# Side-chain changes in a minibinder against a taurine transport protein

An arginine stood out in the target's binding site, its positive charge set among several acidic side chains, with a helical face to one side and a phenylalanine-bearing loop to the other. The target was the taurine transport system substrate-binding protein from Actinomycetota, and the binder was a helical miniprotein of 78 residues. Nothing was measured in the laboratory: all structures and effects on binding were computed.

Target sequence: MTRRTTGAAMLATAALALTLSGCVESADERKASDAESKAAETDCPWTPDESVTTTARIAWQAIPNGDAVVKDRGVLEACLPNAKITWVQAASGGDVITYYGAGEVDLGLMGSAPAARSSSEPVVRDVDIATIWIHDVIGDAESLIVKDAAVTDLAGLKGGTIATPFSSTAHYSLLQALADAGLDPAKDVTVINLDPDKMPAAWLGDEIDAAWVWDPVQSQLLEEGGTRLISSSDTAAAGRPTFDVGTVDRAFAAENEDFLTTWAKAQDWAVQLIQDSPAEAAESVAVVLGIDPAAAEAQFAGLEFHGAAEQAGPDFLGGKFADDLLTTAQFLLEQGEIEAVGDAAQYAEHVDAGPATRAAE

Starting binder sequence: MDEEDIELLFEQLKENFEKYFEENFSSGSGSSPEKAFRLLSPSEAYQFFLKNDDDDGDGDSRLPFSFEEFRKYYREYQ

The two are predicted to dock like this:
């Protein structure tokens, strides 16, 4: 039952209903008729800010994190009743960048690889966005799946073919893992670019020996007899994390500080729901992603979720995350996806811990 | 293939992308499909090129751009 907030509202409504129900025994049947549609809407978990009249267009992706919870529950809309909020679906972080450039969105979810690209030449000439939230640190949700179970380390893939979507977070993790194992991706293995939807056919056709990829395709390869060798959890532990992040147009941010404070509070609330009531959060994720609630809940285990106070600090938005963007940009340059890597100050200027800091206050 | 043929190919790619963007993503007011095209990464532009060279299957394409060749010309075109 996803109606805990309905319970609180029902107590207030029950005071009014007690006035009405003083009439008949039929009061019990209200339990059956009232149960379902009122529970679909979330009241603001704090005091709504009626002064905010922002029009915001928010790019979202089908990723099992707090942004999906915020979207499904309508908590941002409930807390900003005079704002006009439109959710725009994007298939990728690259789409979100093109939406920013075209003037179609004001905020957007993207992976840390496109976030780094957006802060680098040439993209930075045409868009001016900042990372304001870490929706998740990517762990086992993104893994190197190997076909031959006898392969128990990366050296066992020498001479083999490894698929990954190029310039993705998975590609970044793969290259870091190969480097840590002392393997040269140009000489010791063959790395090929495949979209996730083409990997099952290549796998079944014996065209690839392994893939670094995310769900649902990593689950499909596991079902086809693959095994997880290493994941983005392992490369994160080795100091090369990858993330799903919330971004904002900086001109929009400068004019809409109170909107962003409430936006970050909603994200923090969703993180708390995932941590305290994962089955309840998974109901919302399941609606947004069009998947089974049990699958949605299971996918949380592949991600790390951090509240506002933690992510505003030096380990994330308050310090280290800008270094992670710089390192990611160096990778993108090597892959020919950007024209130049900026200095450390450039990446720091595109990270703004302000919304998370204010949400933690 | 000479430079004039390459330039025409990329002009056609740009026009195809701008039409695709307008049909699928533009709100119709103040949108900039040209800016959206300029913001595609080389790998994204290449994937769009491959999808839109779908006449009679990709194996029949007579324009054998490797990603490295495509990236070089794409950067020069931009």
């Amino acid at each position: 039952m996803t109606r805990r907030t309905t319970g609180a509202a029902m107590l207030a409504t029950a005071a009014l209903a007690l006035t009405l129900s003083g009439c008949v025994e039929s009061a019990d049947e209200r339990k059956a008729s009232d149960a379902e549609s009122k529970a679909a809407e979330t009241d603001c978990p704090w005091t709504p800010d009626e002064s905010v009249t922002t029009t915001a267009r928010i790019a979202w992706q089908a990723i099992p994190n707090g942004d999906a919870v915020v979207k499904d529950r309508g908590v941002l809309e409930a807390c900003l009743p005079n704002a006009k909020i439109t959710w725009v679906q994007a298939a990728s972080g690259g789409d979100v960048i093109t939406y920013y450039g075209a003037g179609e969105v004001d905020l957007g979810l993207m992976g840390s690889a496109p976030a780094a690209r957006s802060s680098s030449e040439p993209v930075v000439r045409d868009v001016d966005i900042a990372t304001i939230w870490i929706h998740d640190v990517i762990g086992d949700a993104e893994s190197l799946i190997v076909k031959d179970a006898a392969v128990t380390d990366l050296a066992g893939l020498k001479g083999g073919t490894i698929a990954t979507p190029f310039s993705s977070t998975a590609h970044y993790s793969l290259l870091q893992a190969l480097a840590d194992a002392g393997l040269d991706p140009a000489k010791d293995v063959t790395v090929i670019n495949l979209d996730p939807d083409k990997m099952p056919a290549a796998w079944l056709g014996d065209e690839i020996d392994a893939a670094w990829v995310w769900d649902p395709v990593q689950s499909q390869l596991l079902e086809e007899g693959g095994t997880r060798l290493i994941s983005s959890s392992d490369t994160a532990a080795a100091g090369r994390p990858t993330f799903d992040v919330g971004t904002v147009d900086r001109a929009f941010a400068a004019e809409n500080e109170d909107f962003l404070t409430t936006w970050a509070k909603a994200q923090d609330w969703a993180v708390q729901l995932i941590q305290d009531s994962p089955a309840e959060a998974a109901e919302s994720v399941a609606v947004v992603l069009g998947i089974d609630p049990a699958a949605a809940e299971a996918q949380f285990a592949g991600l790390e979720f951090h509240g506002a106070a933690e992510q505003a600090g030096p380990d994330f938005l308050g310090g280290k995350f800008a270094d992670d963007l710089l390192t990611t940009a160096q990778f993108l340059l090597e892959q020919g996806e950007i024209e130049a890597v900026g200095d450390a100050a450039q990446y720091a200027e595109h990270v703004d811990a302000g919304p998370a800091t204010r949400a933690a206050e | 293939m000479d430079e004039e043929d390459i330039e025409l190919l990329f002009e056609q790619l740009k026009e195809n992308f701008e039409k695709y963007f307008e049909e699928n993503f533009s709100s119709g007011s103040g949108s900039s499909p040209e800016k959206a095209f300029r913001l595609l990464s080389p790998s994204e532009a290449y994937q769009f090129f491959l999808k839109n060279d779908d006449d009679d299957g990709d194996g029949d394409s007579r324009l054998p751009f490797s990603f490295e060749e495509f990236r070089k010309y794409y950067r020069e075109y931009q």

In the starting model, the binder's Phe21, Phe25, Ala36 and Leu39 lay against the target helix bearing Thr98, Tyr99 and Ala102. Binder Glu44 paired with the arginine, Arg117, and binder Arg38 with target Asp126. Binder Ser41, Pro42 and Ser43 met target Glu337, while the fourth helix reached the nearby Gly336 and Glu339. Each trial was compared with the template, meaning the best design up to that point.

## Helix 3 and the target's Arg117

Trial 1 put tyrosine in place of Glu44, in the binder's third helix, and the variant underperformed in silico. The glutamate had formed a salt bridge with target Arg117, whereas the tyrosine variant could not be placed on the target with confidence. A bulky, neutral ring cannot supply the countercharge that a carboxylate offers arginine, which probably accounted for the loss. The starting design remained the template.

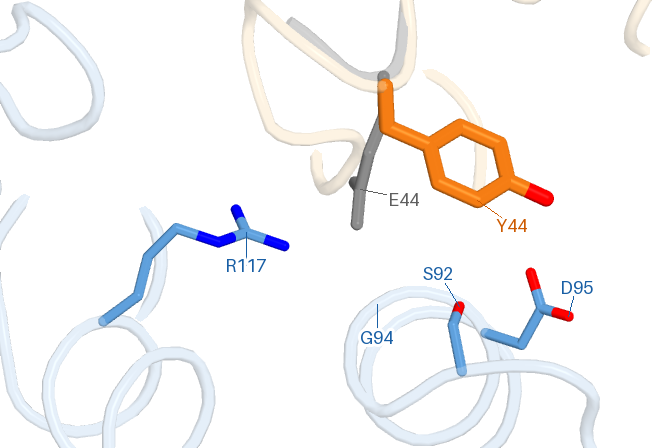
Tyrosine in place of Glu44, overlaid on the earlier pose near target Gly94, Asp95 and Arg117, with the old side chain gray, the new one orange and target residues blue. The close-ups each come from a single predicted structure, whose polar contacts are dashed; the description keeps to bonds found in a majority of the models.

Proline in place of Lys51, farther along the same helix, was tested in trial 2 and was expected to reduce affinity. The lysine had only grazed target Asp195, and the proline made no lasting contact. The binder shifted, gaining contacts with target Ser167 and Phe166, but its Phe21 left Tyr99 and its Leu39 left Thr98 and Asp126. Proline lacks the backbone amide hydrogen that a helix needs, so distortion of the binder seemed likelier to matter than the loss of the lysine. The change was dropped.

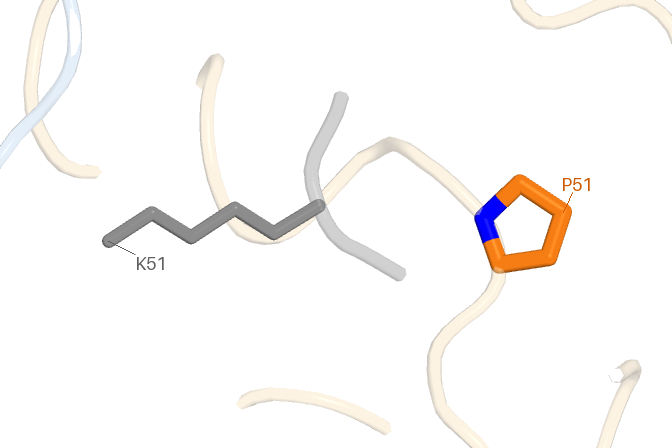
Proline in place of Lys51, with the old binder overlaid on the new pose and no target residue close enough to be drawn.

## The Tyr99 face and the Gly336 loop

In trial 3, lysine in place of Asn24, in the first helix, outperformed the template in silico. The asparagine had no consistent partner, but the longer lysine lay against target Tyr99 and hydrogen-bonded to the backbone of Gln89. Its hydrocarbon stem suited an aromatic neighbour, and its amino group suited a backbone carbonyl. As the pose adjusted, binder Phe21 gained Thr98 and Glu104 and Phe25 gained Val88, although Leu39 gave up Thr98 and Asp126. Closer engagement of the first helix plausibly explained the gain, and Lys24 was carried forward.

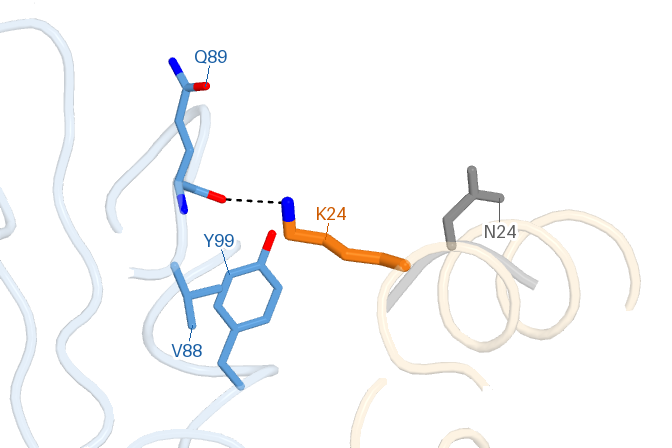
Lysine in place of Asn24, shown with target Val88, Gln89 and Tyr99.

With lysine in place of Arg71, in the fourth helix, trial 4 left predicted affinity essentially unchanged. The arginine had rested on target Gly336, and the lysine instead hydrogen-bonded to the backbone of Gln335. Elsewhere, binder Glu44 lost a hydrogen bond to the backbone of Gly94. One long, basic side chain apparently served about as well as the other in this setting, and the template kept Arg71.

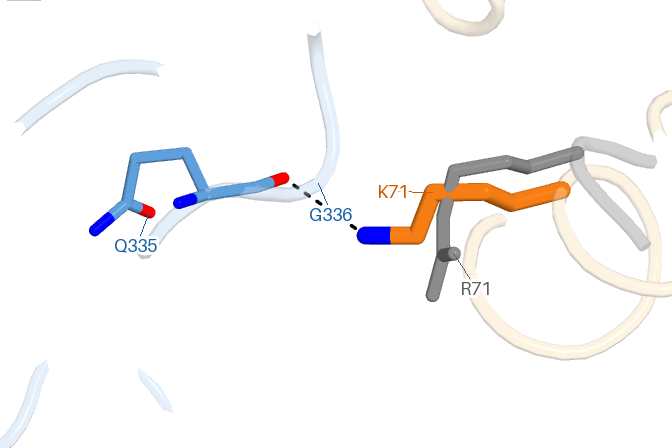
Lysine in place of Arg71, shown with target Gln335 and Gly336.

Trial 5 combined threonine in place of Lys24, tyrosine in place of Ser31 and leucine in place of Ala36, and together they were expected to reduce affinity. The short threonine kept neither Gln89 nor Tyr99 as a partner. In the loop after the first helix, Tyr31 traded the serine's hydrogen bond with target Glu104 for packing on Ala102. In the second helix, Leu36 only brushed Thr98, against which the alanine had fitted. The pose moved, and binder Phe21 and Phe25 lost Glu104 and Val88, respectively. No single change could be held responsible, and none was retained.

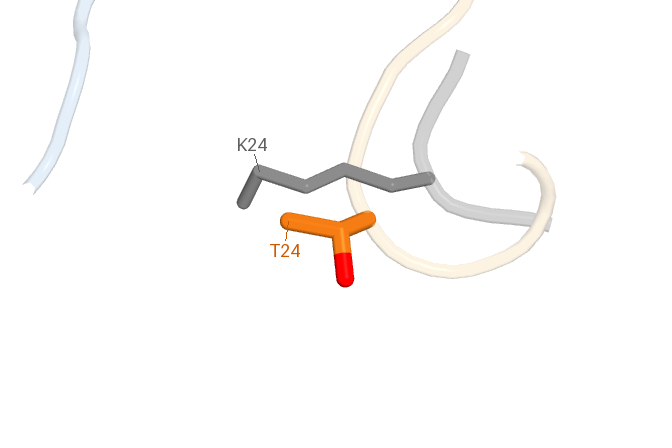
Threonine in place of Lys24, with the old binder overlaid on the new pose and no target residue within drawing range.

Histidine in place of Arg75, in the fourth helix, performed about level with the template in silico in trial 6. The arginine had made a salt bridge with target Glu339 and a hydrogen bond to the backbone of Gly336. The shorter, mostly neutral histidine kept only a glancing contact with Gly336. That this cost so little suggested that the salt bridge contributed little in this template, which stayed as it was.

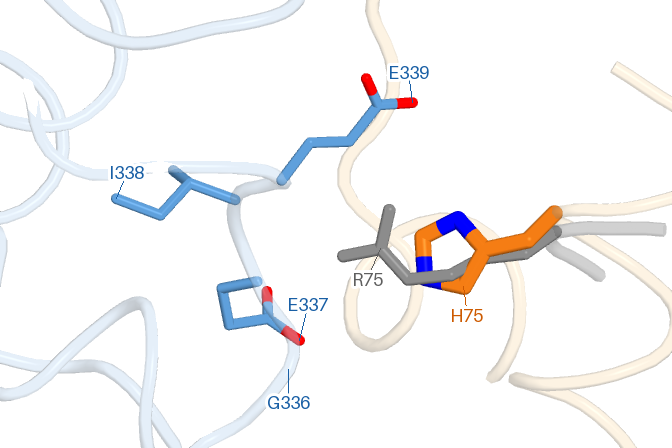
Histidine in place of Arg75, beside the target segment from Gly336 to Glu339.

## The Asp95–Ala102 helix and the Phe166 patch

Trial 7 introduced isoleucine in place of Phe25, methionine in place of Ser32 and threonine in place of Ala36, a set expected to enhance affinity. Ile25 kept the phenylalanine's packing on target Tyr99 and Glu104 but did not reach Val88. Met32 had no regular partner where the serine had skimmed Ala102, and Thr36 sat on Thr98 as the alanine had.

The new contacts arose elsewhere: binder Tyr20 packed on target Asp95 and hydrogen-bonded to Asp95 and Asp195. Meanwhile, Lys24 lost Gln89 and Tyr99, and Phe21 lost Glu104. The benefit may therefore have come from a resettling of the first helix, though it could not be assigned to any one change. All three entered the template.

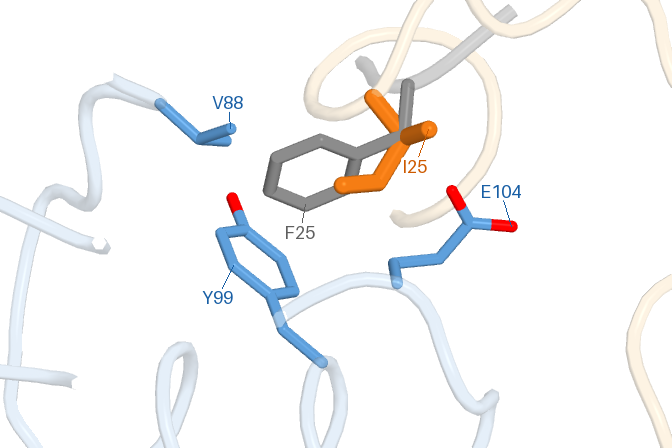
Isoleucine in place of Phe25, with the old binder overlaid on the new pose, near target Val88, Tyr99 and Glu104.

In trial 8, leucine in place of Tyr20, glutamine in place of Glu44 and leucine in place of Gln47 underperformed by a wide margin in silico. No reliable pose emerged. In the template, Tyr20 had bonded to the target's aspartates, and Gln47 had packed on Phe166 and Asn193 while hydrogen-bonding to the Asn193 backbone. Leucine side chains can make no such bonds.

Binder Glu44 had paired with Arg117 and lain against Phe166 and Ser167, although close to the like charge of target Asp95. Glutamine would have relieved that repulsion at the price of the salt bridge. The result agreed with trial 1 in suggesting a need for the charge, but the accompanying changes prevented a firm conclusion. The set was discarded.

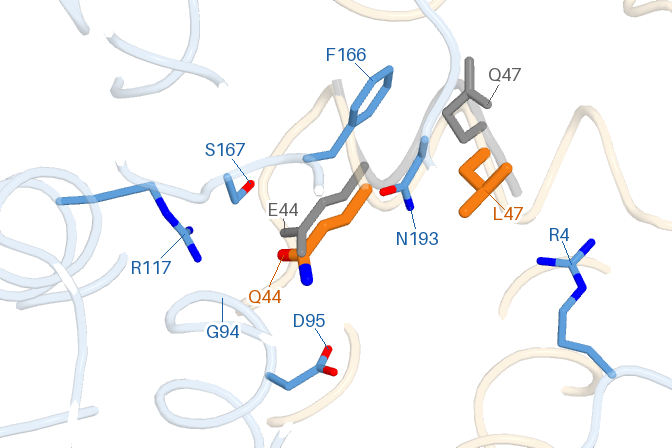
Glutamine in place of Glu44 and leucine in place of Gln47, shown with target residues including Asp95, Arg117, Phe166, Ser167 and Asn193.

Alanine in place of Pro33, at the start of the second helix, made up trial 9 and was expected to reduce affinity sharply. The proline had packed on target Ala102, a contact that alanine did not maintain. Binder Met32 took up Ala102, Lys24 paired with Asp95 and Ser27 bonded to Glu104, but Phe17 left Thr98 and Tyr20 lost its packing on Asp95 and its bond to Asp195. Proline suits the first turn of a helix, and its rigidity may have helped position the neighbouring segments. Pro33 was kept.

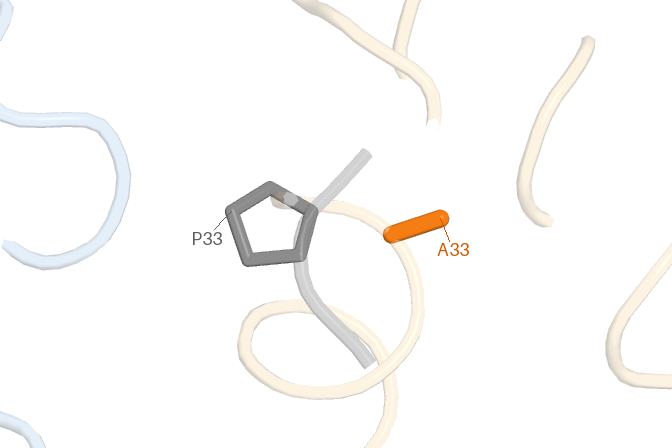
Alanine in place of Pro33, with the old binder overlaid on the new pose and no target residue near enough to appear.

Trial 10 brought tryptophan in place of Phe17, tryptophan in place of Phe21 and glutamate in place of Asp54, and this variant outperformed the template in silico. Trp21 preserved the phenylalanine's packing on target Thr98, Tyr99 and Ala102, extended it to Glu104 and added a hydrogen bond to Thr98. An indole offers both a broad surface and an NH donor, a good match for this partly polar face. Trp17 lost the phenylalanine's contact with Thr98, and position 54, in the third helix, had no stable target partner before or after.

Nearby, binder Ile25 gained packing on Asp95 and a backbone hydrogen bond to Tyr99, and Ser26 bonded to Glu104, while Tyr20 released the aspartates. Trp21 was the most plausible contributor, but it was not tested alone. All three changes were carried forward.

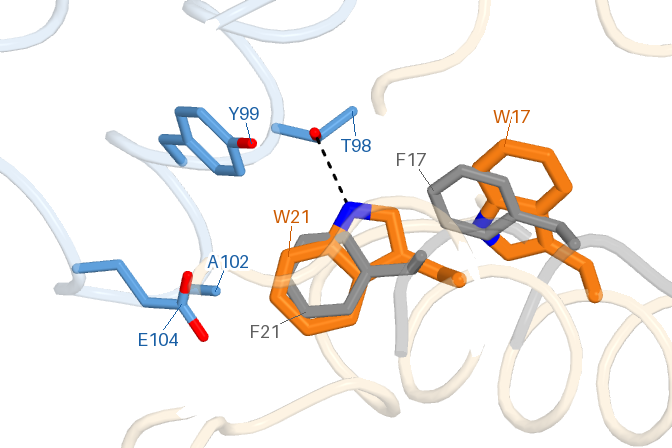
Tryptophan in place of Phe21 and of Phe17, shown with target Thr98, Tyr99, Ala102 and Glu104.

## The Gln335–Glu339 edge, Asn193 and an outlying binder loop

Threonine in place of Ser66, lysine in place of Arg71 and histidine in place of Arg75 were combined in trial 11, which underperformed severely in silico. Loop position 66 had no sustained target contact with either side chain. Lys71 retained the packing on target Gly336 and bonded to the Gln335 backbone, while His75 retained the packing on Glu339 and bonded to the Gly336 backbone. These local contacts did not explain the decline. Across the interface, however, binder Trp21 lost its hydrogen bond to Thr98 and its contact with Glu104, and Ile25 left Asp95. The template was unchanged.

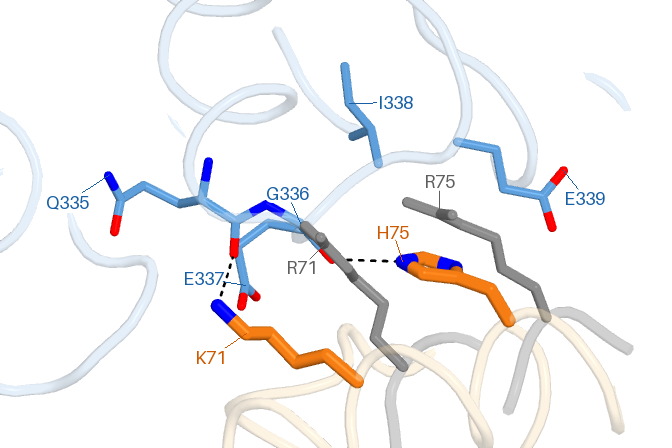
Histidine in place of Arg75 and lysine in place of Arg71, along the target segment from Gln335 to Glu339.

For trial 12, aspartate in place of Gln47, in the third helix, was expected to reduce affinity greatly. The glutamine had hydrogen-bonded to the backbone of target Val191 and Asn193. Aspartate still packed on Phe166 and Asn193 and bonded to Asn193, but the backbone bonds were gone. Being shorter and lacking an amide donor, it was probably a poor partner for the edge of a strand. The pose also shifted, with the same losses at Trp21 and Ile25 as in trial 11. Gln47 stayed.

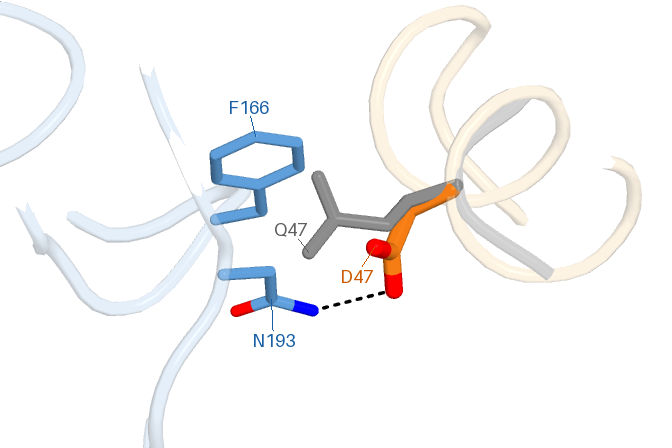
Aspartate in place of Gln47, with the old binder overlaid on the new pose, beside target Phe166 and Asn193.

Trial 13 returned to histidine in place of Arg75, alone on the current template, where it underperformed markedly in silico. The histidine packed on target Glu339 as the arginine had, and even added a hydrogen bond to it. Yet the binder moved, and Trp21 and Ile25 suffered the same losses again. Since this change had been neutral in trial 6, the penalty seemed to depend on the surrounding design more than on local chemistry. It was not adopted.

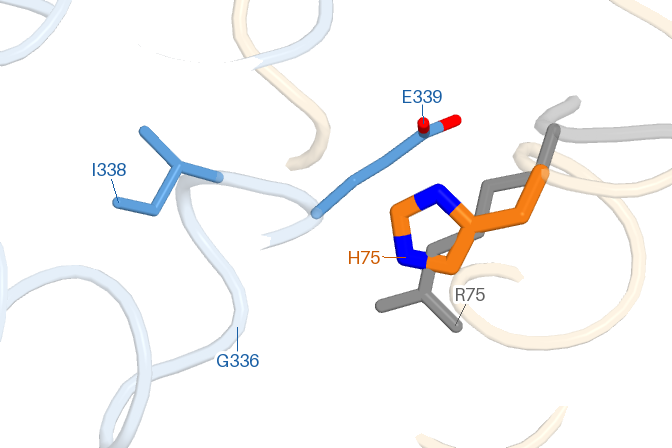
Histidine in place of Arg75, shown with target Gly336, Ile338 and Glu339.

Lysine in place of Arg71, revisited alone in trial 14, was expected to reduce affinity steeply. As in the neutral trial 4, packing on target Gly336 gave way to a hydrogen bond with the Gln335 backbone. This time the pose shifted and those same Trp21 and Ile25 contacts disappeared, despite new contacts from binder Leu39 to Val123 and from Ser43 to Glu337. The arginine may have helped sustain this particular pose, and it was retained.

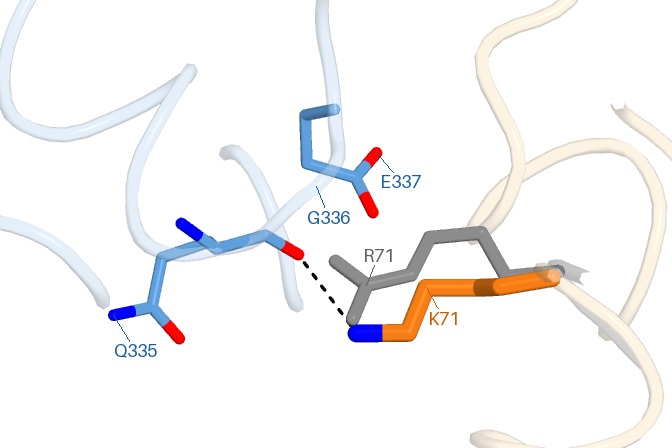
Lysine in place of Arg71, with the old binder overlaid on the new pose, near target Gln335, Gly336 and Glu337.

In trial 15, leucine in place of Pro64, in the loop before the fourth helix, underperformed heavily in silico. Neither residue held a persistent target contact, so direct interactions offered no explanation. The binder shifted, bringing its Trp17 onto Thr98 but breaking the Trp21 hydrogen bond to Thr98 and the Ile25 contacts with Asp95 and Tyr99. Losing the proline may have loosened the loop and altered the fold. The change was set aside.

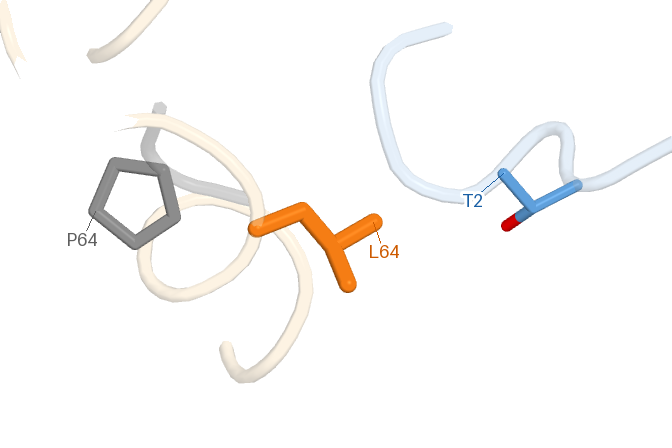
Leucine in place of Pro64, with the old binder overlaid on the new pose, near target Thr2.

## The interface as a whole

The best design was that of trial 10, which far outperformed the start in silico and had a confidently predicted interface. It differed from the start by Trp17, Trp21, Lys24, Ile25, Met32, Thr36 and Glu54.

Final binder sequence: MDEEDIELLFEQLKENWEKYWEEKISSGSGSMPEKTFRLLSPSEAYQFFLKNDEDDGDGDSRLPFSFEEFRKYYREYQ

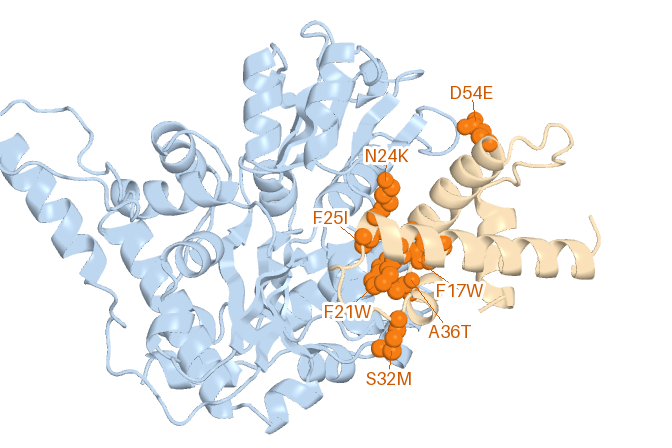
The final complex, with the target pale blue, the binder pale orange and side chains that differ from the start shown as orange spheres.

The predictions favored a binder that covered the target's Asp95–Ala102 helix with a large aromatic able to donate a hydrogen bond at position 21, an aliphatic side chain at 25 and a small one at 36, although these were adopted only alongside other changes. Lysine at 24 helped when introduced, but its contacts did not persist. Binder Ser26 and Ser27 supplied hydrogen bonds to target Glu104. Leu39 on the target helix, Arg38 opposite Asp126, and Ser41 and Ser43 opposite Glu337 also carried the modelled interface, but were never varied.

In the third helix, the predictions favored a carboxylate at 44 for target Arg117 and a long, neutral amide at 47 for the backbone of Val191 and Asn193. They disfavored removing that charge, shortening that amide to an acid, placing proline at helical position 51, or replacing Pro33 or Pro64. In the final design they also favored arginine at 71 and 75, even though substitutes had been tolerated earlier. Every variant of that design lost the hydrogen bond from binder Trp21 to target Thr98 and the packing of Ile25 on Asp95, suggesting a delicate arrangement that even distant changes should avoid disturbing.